Interviewer: Which surface does this 84-residue minibinder cover on its target, a hemerythrin-like domain-containing protein from Geobacteraceae?

Target: MPIIEWKDCYVVGIQEIDQHHQSLVQYLNKTYDHFREGHQLDPSVLEILIDYSMQHFGCEERWMENSSYPKLGTHKDEHRQFRAKISQLKKKRALDTKASVELLWFLCNWVTHHIRETDAEFGRYLSTKSRHGVTTT

Starting binder: SLFARFMSASRSERKRILREAARIIRESGNERALELLRIMLEAEEEEEEGGGDGADAAFEEFANFDLSDEDALDFLEAFERAQQ

Computed backbone of the complex, before any changes:
Amino acid sequence: MPIIEWKDCYVVGIQEIDQHHQSLVQYLNKTYDHFREGHQLDPSVLEILIDYSMQHFGCEERWMENSSYPKLGTHKDEHRQFRAKISQLKKKRALDTKASVELLWFLCNWVTHHIRETDAEFGRYLSTKSRHGVTTT
Amino acid sequence: SLFARFMSASRSERKRILREAARIIRESGNERALELLRIMLEAEEEEEEGGGDGADAAFEEFANFDLSDEDALDFLEAFERAQQ
């Protein structure tokens, strides 16, 4: 079983962001599968996940800036907290099993919350703004 | 899904999962992992008054609790089984 199953309720309605979210879930599931096999995180898979997360944050922030999203600052705070936690965990040379489980738990919680609540709120904001903005067409 | 199901569950369901994991761990005899599960359950009970959502309290207890690799594996297996 994957650590996170992708569900329709995770779709926020922005194709580029939804593709990034699907890829993040896939990389997290791959990281978990490797952990289950060897009880250690695969550093190469973890780096792909981190690298993709940074690309994703840049994409989201550009969308939010272009739409004048009022909660952009709060959203950037969540991205900063993610980066800080990952940086903290990367300072460990070899993640022991407890640290690996802690990282997986953090990632599952963060990804689920971010997709389902924070990014979904942005998706709803854009949907509402689109309905109001349609008068310009 | 392992942690996502726990994180999105109601407080009642999170407590049920922790109680079941504790039952499984007690059968294995891992006293350290059992102690952690009891502490996490207590944290969920205390969170009830705070009106918080999600499992942040239980995660913080896990993060702060010192476990050996073997104990962490036992915890993980029990936690997985409790959600099946």

Designer: It covers a mostly helical face, from target T97 to N109, with I3, Y32 and F35 alongside. Every structure and binding outcome here is computed, and none is measured. Each variant is built on the best design so far, the template, and compared with it.

Interviewer: Which way does binding move with M7->E?

Designer: Upward, in the prediction, so the edit stays. In helix 1, methionine lies against target W105 and N109. Glutamate keeps the N109 contact and hydrogen-bonds to W105, so this partly polar spot may suit methionine less well.

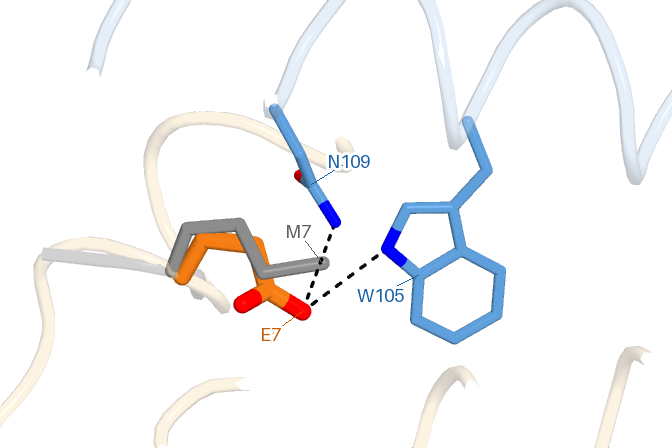
M7->E beside target W105 and N109, with the old side chain gray, the new one orange and target residues blue. Here and below, any dashes link polar atoms that lie close in one sampled model; the discussion ignores those that don't recur across predictions.

Interviewer: Any binding penalty from D69->E with F79->L?

Designer: Yes, a large predicted penalty. In the template's helix 5, D69 hydrogen-bonds to the backbone of target T97, near the like-charged D96, and F79 touches target W105. The variant cannot be placed reliably, and neither edit can be singled out.

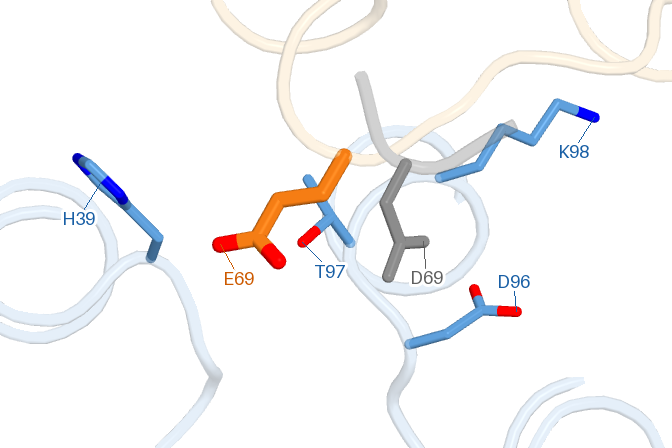
D69->E beside target H39, D96, T97 and K98.

Interviewer: Suppose someone swaps in L2->F. Is that an upgrade?

Designer: No, a steep predicted downgrade. This helix 1 leucine only grazes target I3 and Y32, yet phenylalanine leaves no dependable binding arrangement. Those light contacts don't explain it.

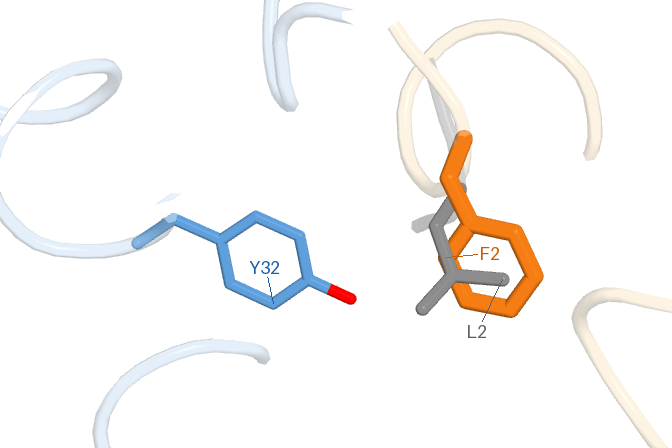
L2->F overlaid on the template's pose, near target Y32.

Interviewer: Does the variant with E7->V and A58->S lose affinity?

Designer: No, it gains predicted affinity and becomes the template. Valine gives up the hydrogen bond to target W105 and rests against N109 and T112. In helix 4, serine meets target W105, where alanine has no steady partner. Binder L67 and A72 lose contact with target K98 and T97, respectively. The new packing may outweigh these losses, though either edit could be responsible.

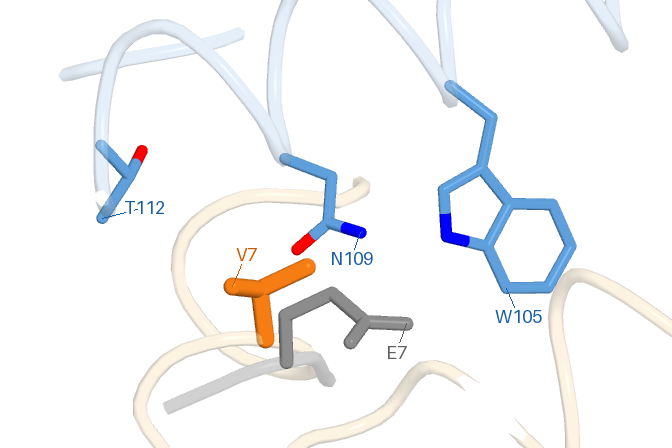
E7->V beside target W105, N109 and T112.

Interviewer: In which direction do F62->V and N64->S take binding?

Designer: Sharply downward, as modelled, with no settled placement. In helix 4, F62 lies against target K98, V101, E102 and W105, while binder N64 just brushes K98. Losing the ring is a plausible cause, but this pair doesn't isolate it.

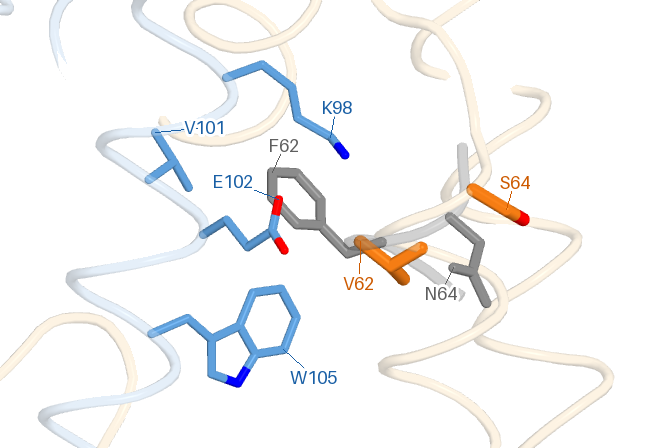
F62->V and N64->S overlaid on the template's pose, with target K98, V101, E102 and W105.

Interviewer: Is there a penalty for L2->F, S28->A and F79->M together?

Designer: None; it's a predicted bonus, and all three carry forward. Binder position 2 moves from target I3 and Y32 to W105, which position 79 releases. Position 28, in helix 2, has no steady contact either way. Binder F3 gains target Y32 and V101, while binder E80 loses its salt bridge to target R36. Since L2->F alone fares badly on an earlier template, context seems to matter: perhaps one ring takes over the space another vacates.

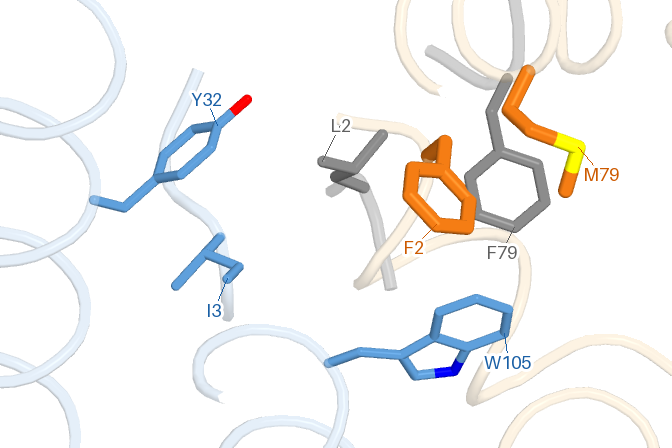
L2->F and F79->M with target I3, Y32 and W105.

Interviewer: Would F2->Y be an upgrade?

Designer: No, a major downgrade is predicted. Tyrosine leaves target W105 and only skims Y32 and V101, although binder L76 gains V101. The added hydroxyl may be hard to bury beside the tryptophan.

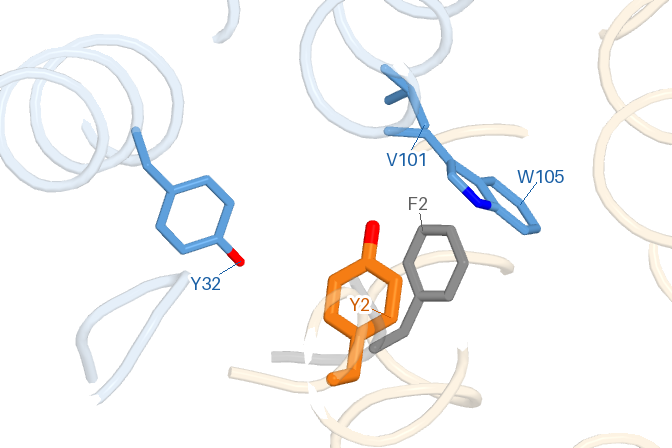
F2->Y with target Y32, V101 and W105.

Interviewer: Is affinity lost with M40->N and A72->Y?

Designer: Yes, much of the predicted affinity goes, and the binder's position becomes uncertain. The template's M40, in helix 3, touches target W105, and its A72, in helix 5, sits against target T97 and K98. A polar amide could spoil the first contact, or a bulky ring could crowd the second.

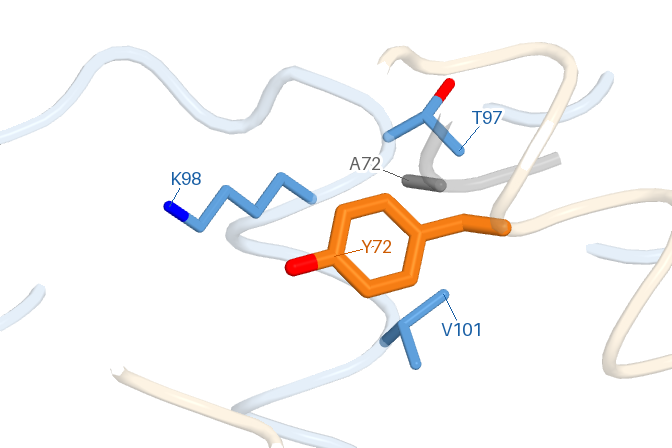
A72->Y beside target T97, K98 and V101.

Interviewer: Which way does D56->W shift binding?

Designer: Upward: predicted binding improves, and the edit joins the template. In helix 4, aspartate hydrogen-bonds to target N109, whereas tryptophan spreads across F106, N109 and W110. Covering that aromatic patch probably repays the lost bond.

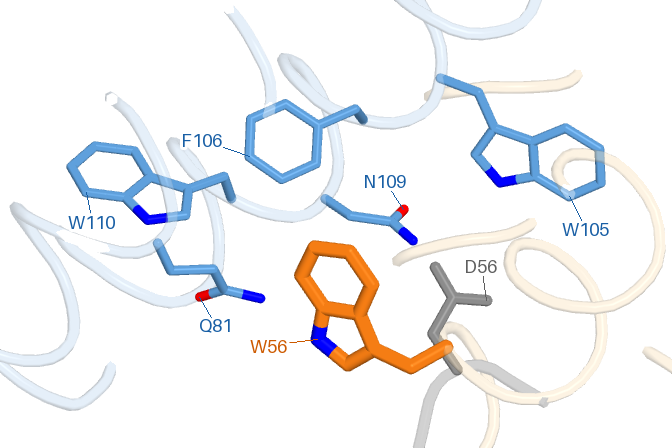
D56->W with target Q81, W105, F106, N109 and W110.

Interviewer: Any cost to binding from F3->Y, A4->F and F62->A?

Designer: Yes, a heavy computed cost, with no convincing complex. In helix 1, F3 nestles among target I3, Y32, V101, L104, W105 and C108, while A4 scarcely reaches target I3 and C108. Added polarity or bulk there could hurt, as could removing the binder's F62 ring.

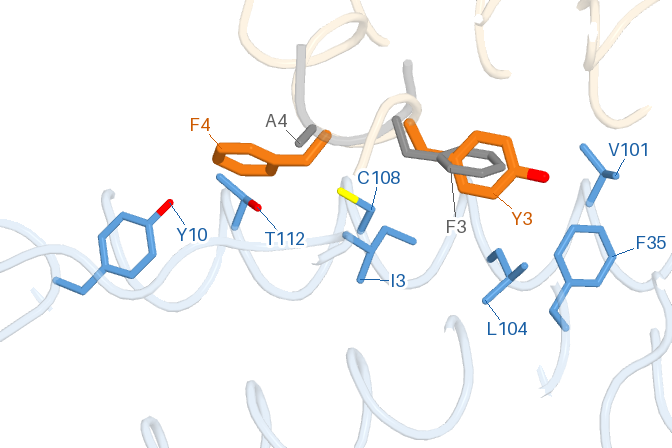
F3->Y and A4->F overlaid on the template's pose, with target I3, V101, L104 and C108 among the neighbors.

Interviewer: Suppose S1->F goes in. Is that a step up?

Designer: No, a long step down in predicted binding. The binder's terminal serine touches target Y32. Phenylalanine adds target I3, but binder F3 loses Y32, so the rings may compete for space.

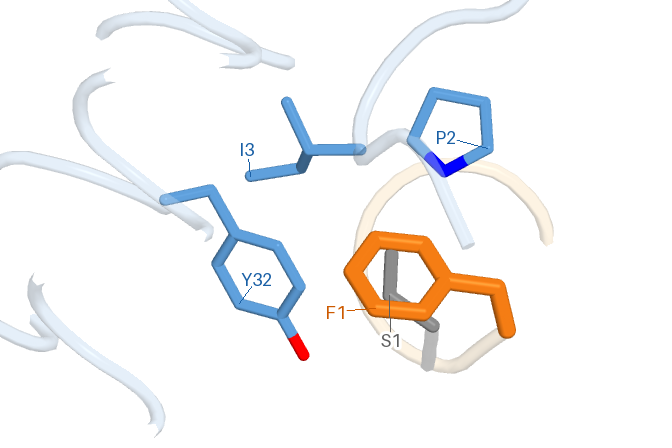
S1->F beside target P2, I3 and Y32.

Interviewer: Does combining F2->S, A4->G and E80->Y lose affinity?

Designer: Yes, predicted affinity falls greatly, and the binder sits differently. Its positions 2 and 4 lose hold of the target. In helix 5, position 80 trades a hydrogen bond to target Y32 for contact with I3, I4, C108 and T112. That new packing apparently doesn't compensate, though each edit's share is unclear.

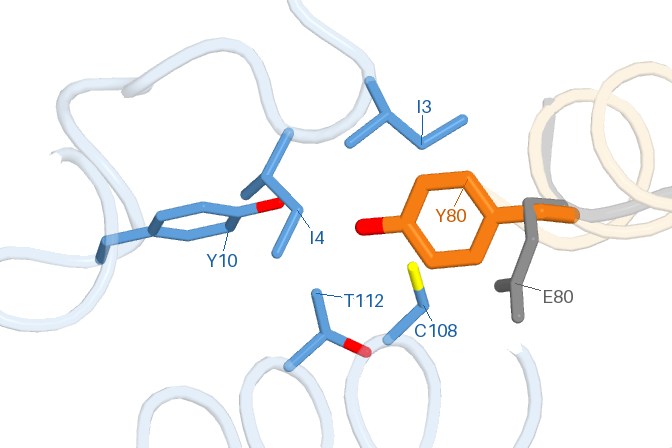
E80->Y with the old binder overlaid on the new pose, near target I3, I4, Y10, C108 and T112.

Interviewer: Where does binding go with F62->T?

Designer: Far downward in the prediction, with no trustworthy placement. Small, polar threonine probably cannot cover the target surface from K98 to W105 as the ring does.

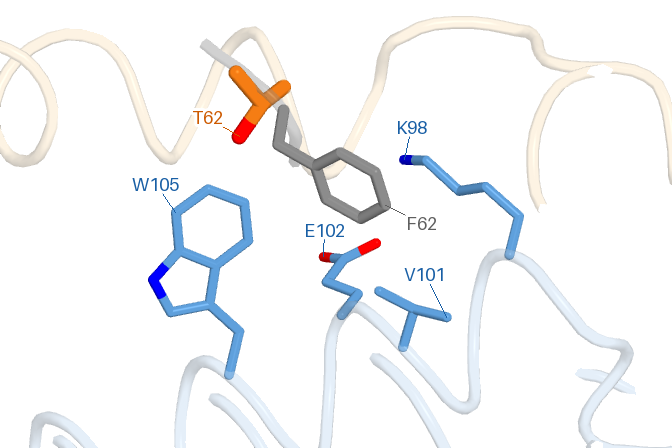
F62->T overlaid on the template's pose, with target K98, V101, E102 and W105.

Interviewer: Any penalty from F2->D, L73->S and L76->F?

Designer: Yes, a severe predicted penalty, and no clear docking. In the template, F2 meets target W105; along helix 5, L73 meets target H39 and T97, and L76 meets target F35. Making the first two polar may weaken packing, and enlarging the third may crowd it.

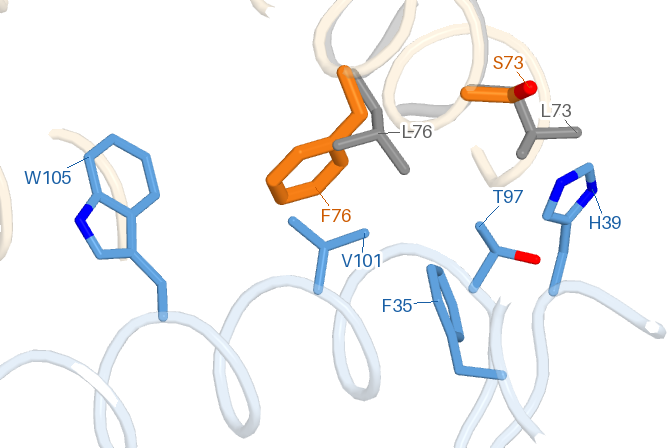
L76->F and L73->S overlaid on the template's pose, with target F35, H39, T97, V101 and W105.

Interviewer: Would D53->K, F59->N and F62->R make an upgrade?

Designer: No, a large modelled downgrade, leaving the complex unresolved. The binder's loop residue D53 hardly reaches target H113, but F59, in helix 4, contacts target K85, E102, W105 and F106. Replacing it and F62 with polar residues plausibly strips away hydrophobic cover, though the effects aren't separable.

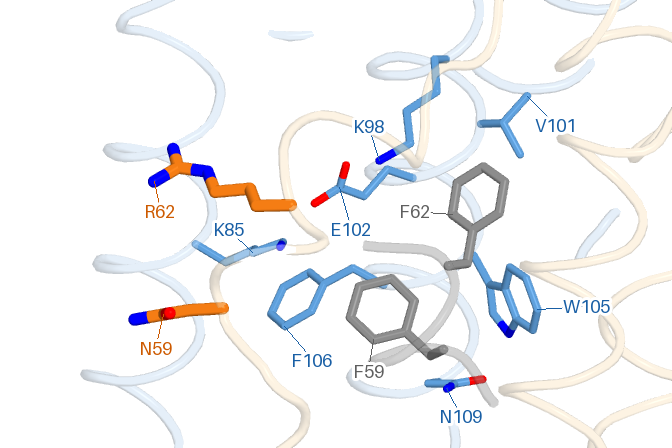
F62->R and F59->N overlaid on the template's pose, with target residues including K85, K98, E102, W105 and F106.

Interviewer: Does the E80->A variant lose affinity?

Designer: Yes, a large loss is expected. Alanine cannot hydrogen-bond to target Y32, and the binder shifts. Its L76 gains target V101, but its V7, W56 and F59 lose target T112, W110 and K85, respectively. The glutamate may help set the binder's orientation.

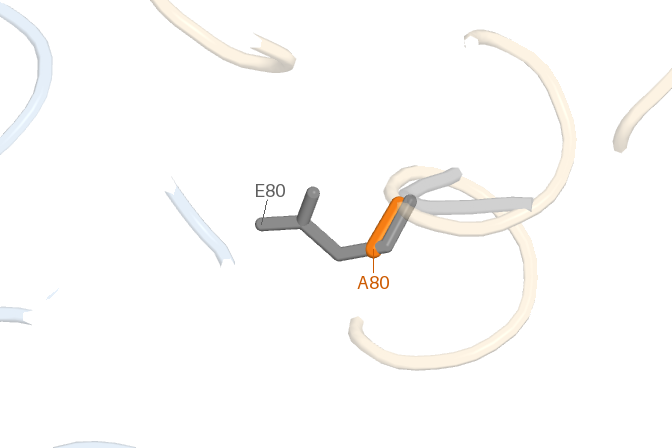
E80->A with the old binder overlaid on the new pose.

Interviewer: Which direction does binding take with F62->V alone?

Designer: Steeply downward, as computed, with no reliable fit. Valine is hydrophobic but short, which suggests that spanning target K98, V101, E102 and W105 also takes the ring's size and shape.

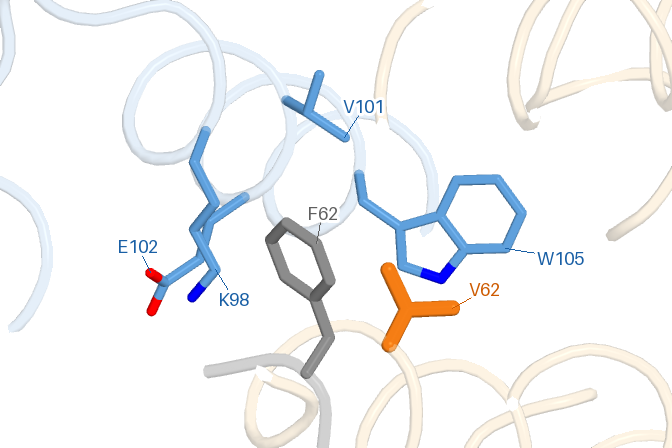
F62->V beside target K98, V101, E102 and W105.

Interviewer: Which design comes out best overall?

Designer: The one carrying L2->F, M7->V, S28->A, D56->W, A58->S and F79->M. It is predicted to bind far better than the start, with a confidently modelled interface.

Its sequence: SFFARFVSASRSERKRILREAARIIREAGNERALELLRIMLEAEEEEEEGGGDGAWASFEEFANFDLSDEDALDFLEAMERAQQ

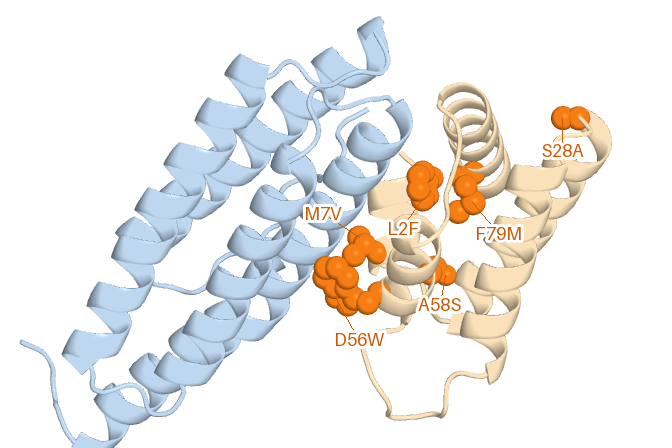
The whole final complex, with the target pale blue, the binder pale orange and side chains that differ from the start as orange spheres.

Interviewer: What does this target want from a binder?

Designer: The predictions favor a largely hydrophobic enclosure of target W105, built from binder F2, F3, F6, M40, S58, F59, F62 and F75. Single edits support phenylalanine at 62 and, in the final setting, at 2; the rest are inferred from contacts and combined edits.

Around that core, they favor a broad aromatic at binder position 56 for target F106 and W110, and glutamate at 80 to hydrogen-bond with target Y32. Compact valine fits at 7, and the backbone of binder F62, A63 and F65 holds target K98.

They disfavor shrinking binder position 62, adding a hydroxyl to the ring at 2, putting a bulky ring at 1, or removing the hydrogen-bonding side chain at 80.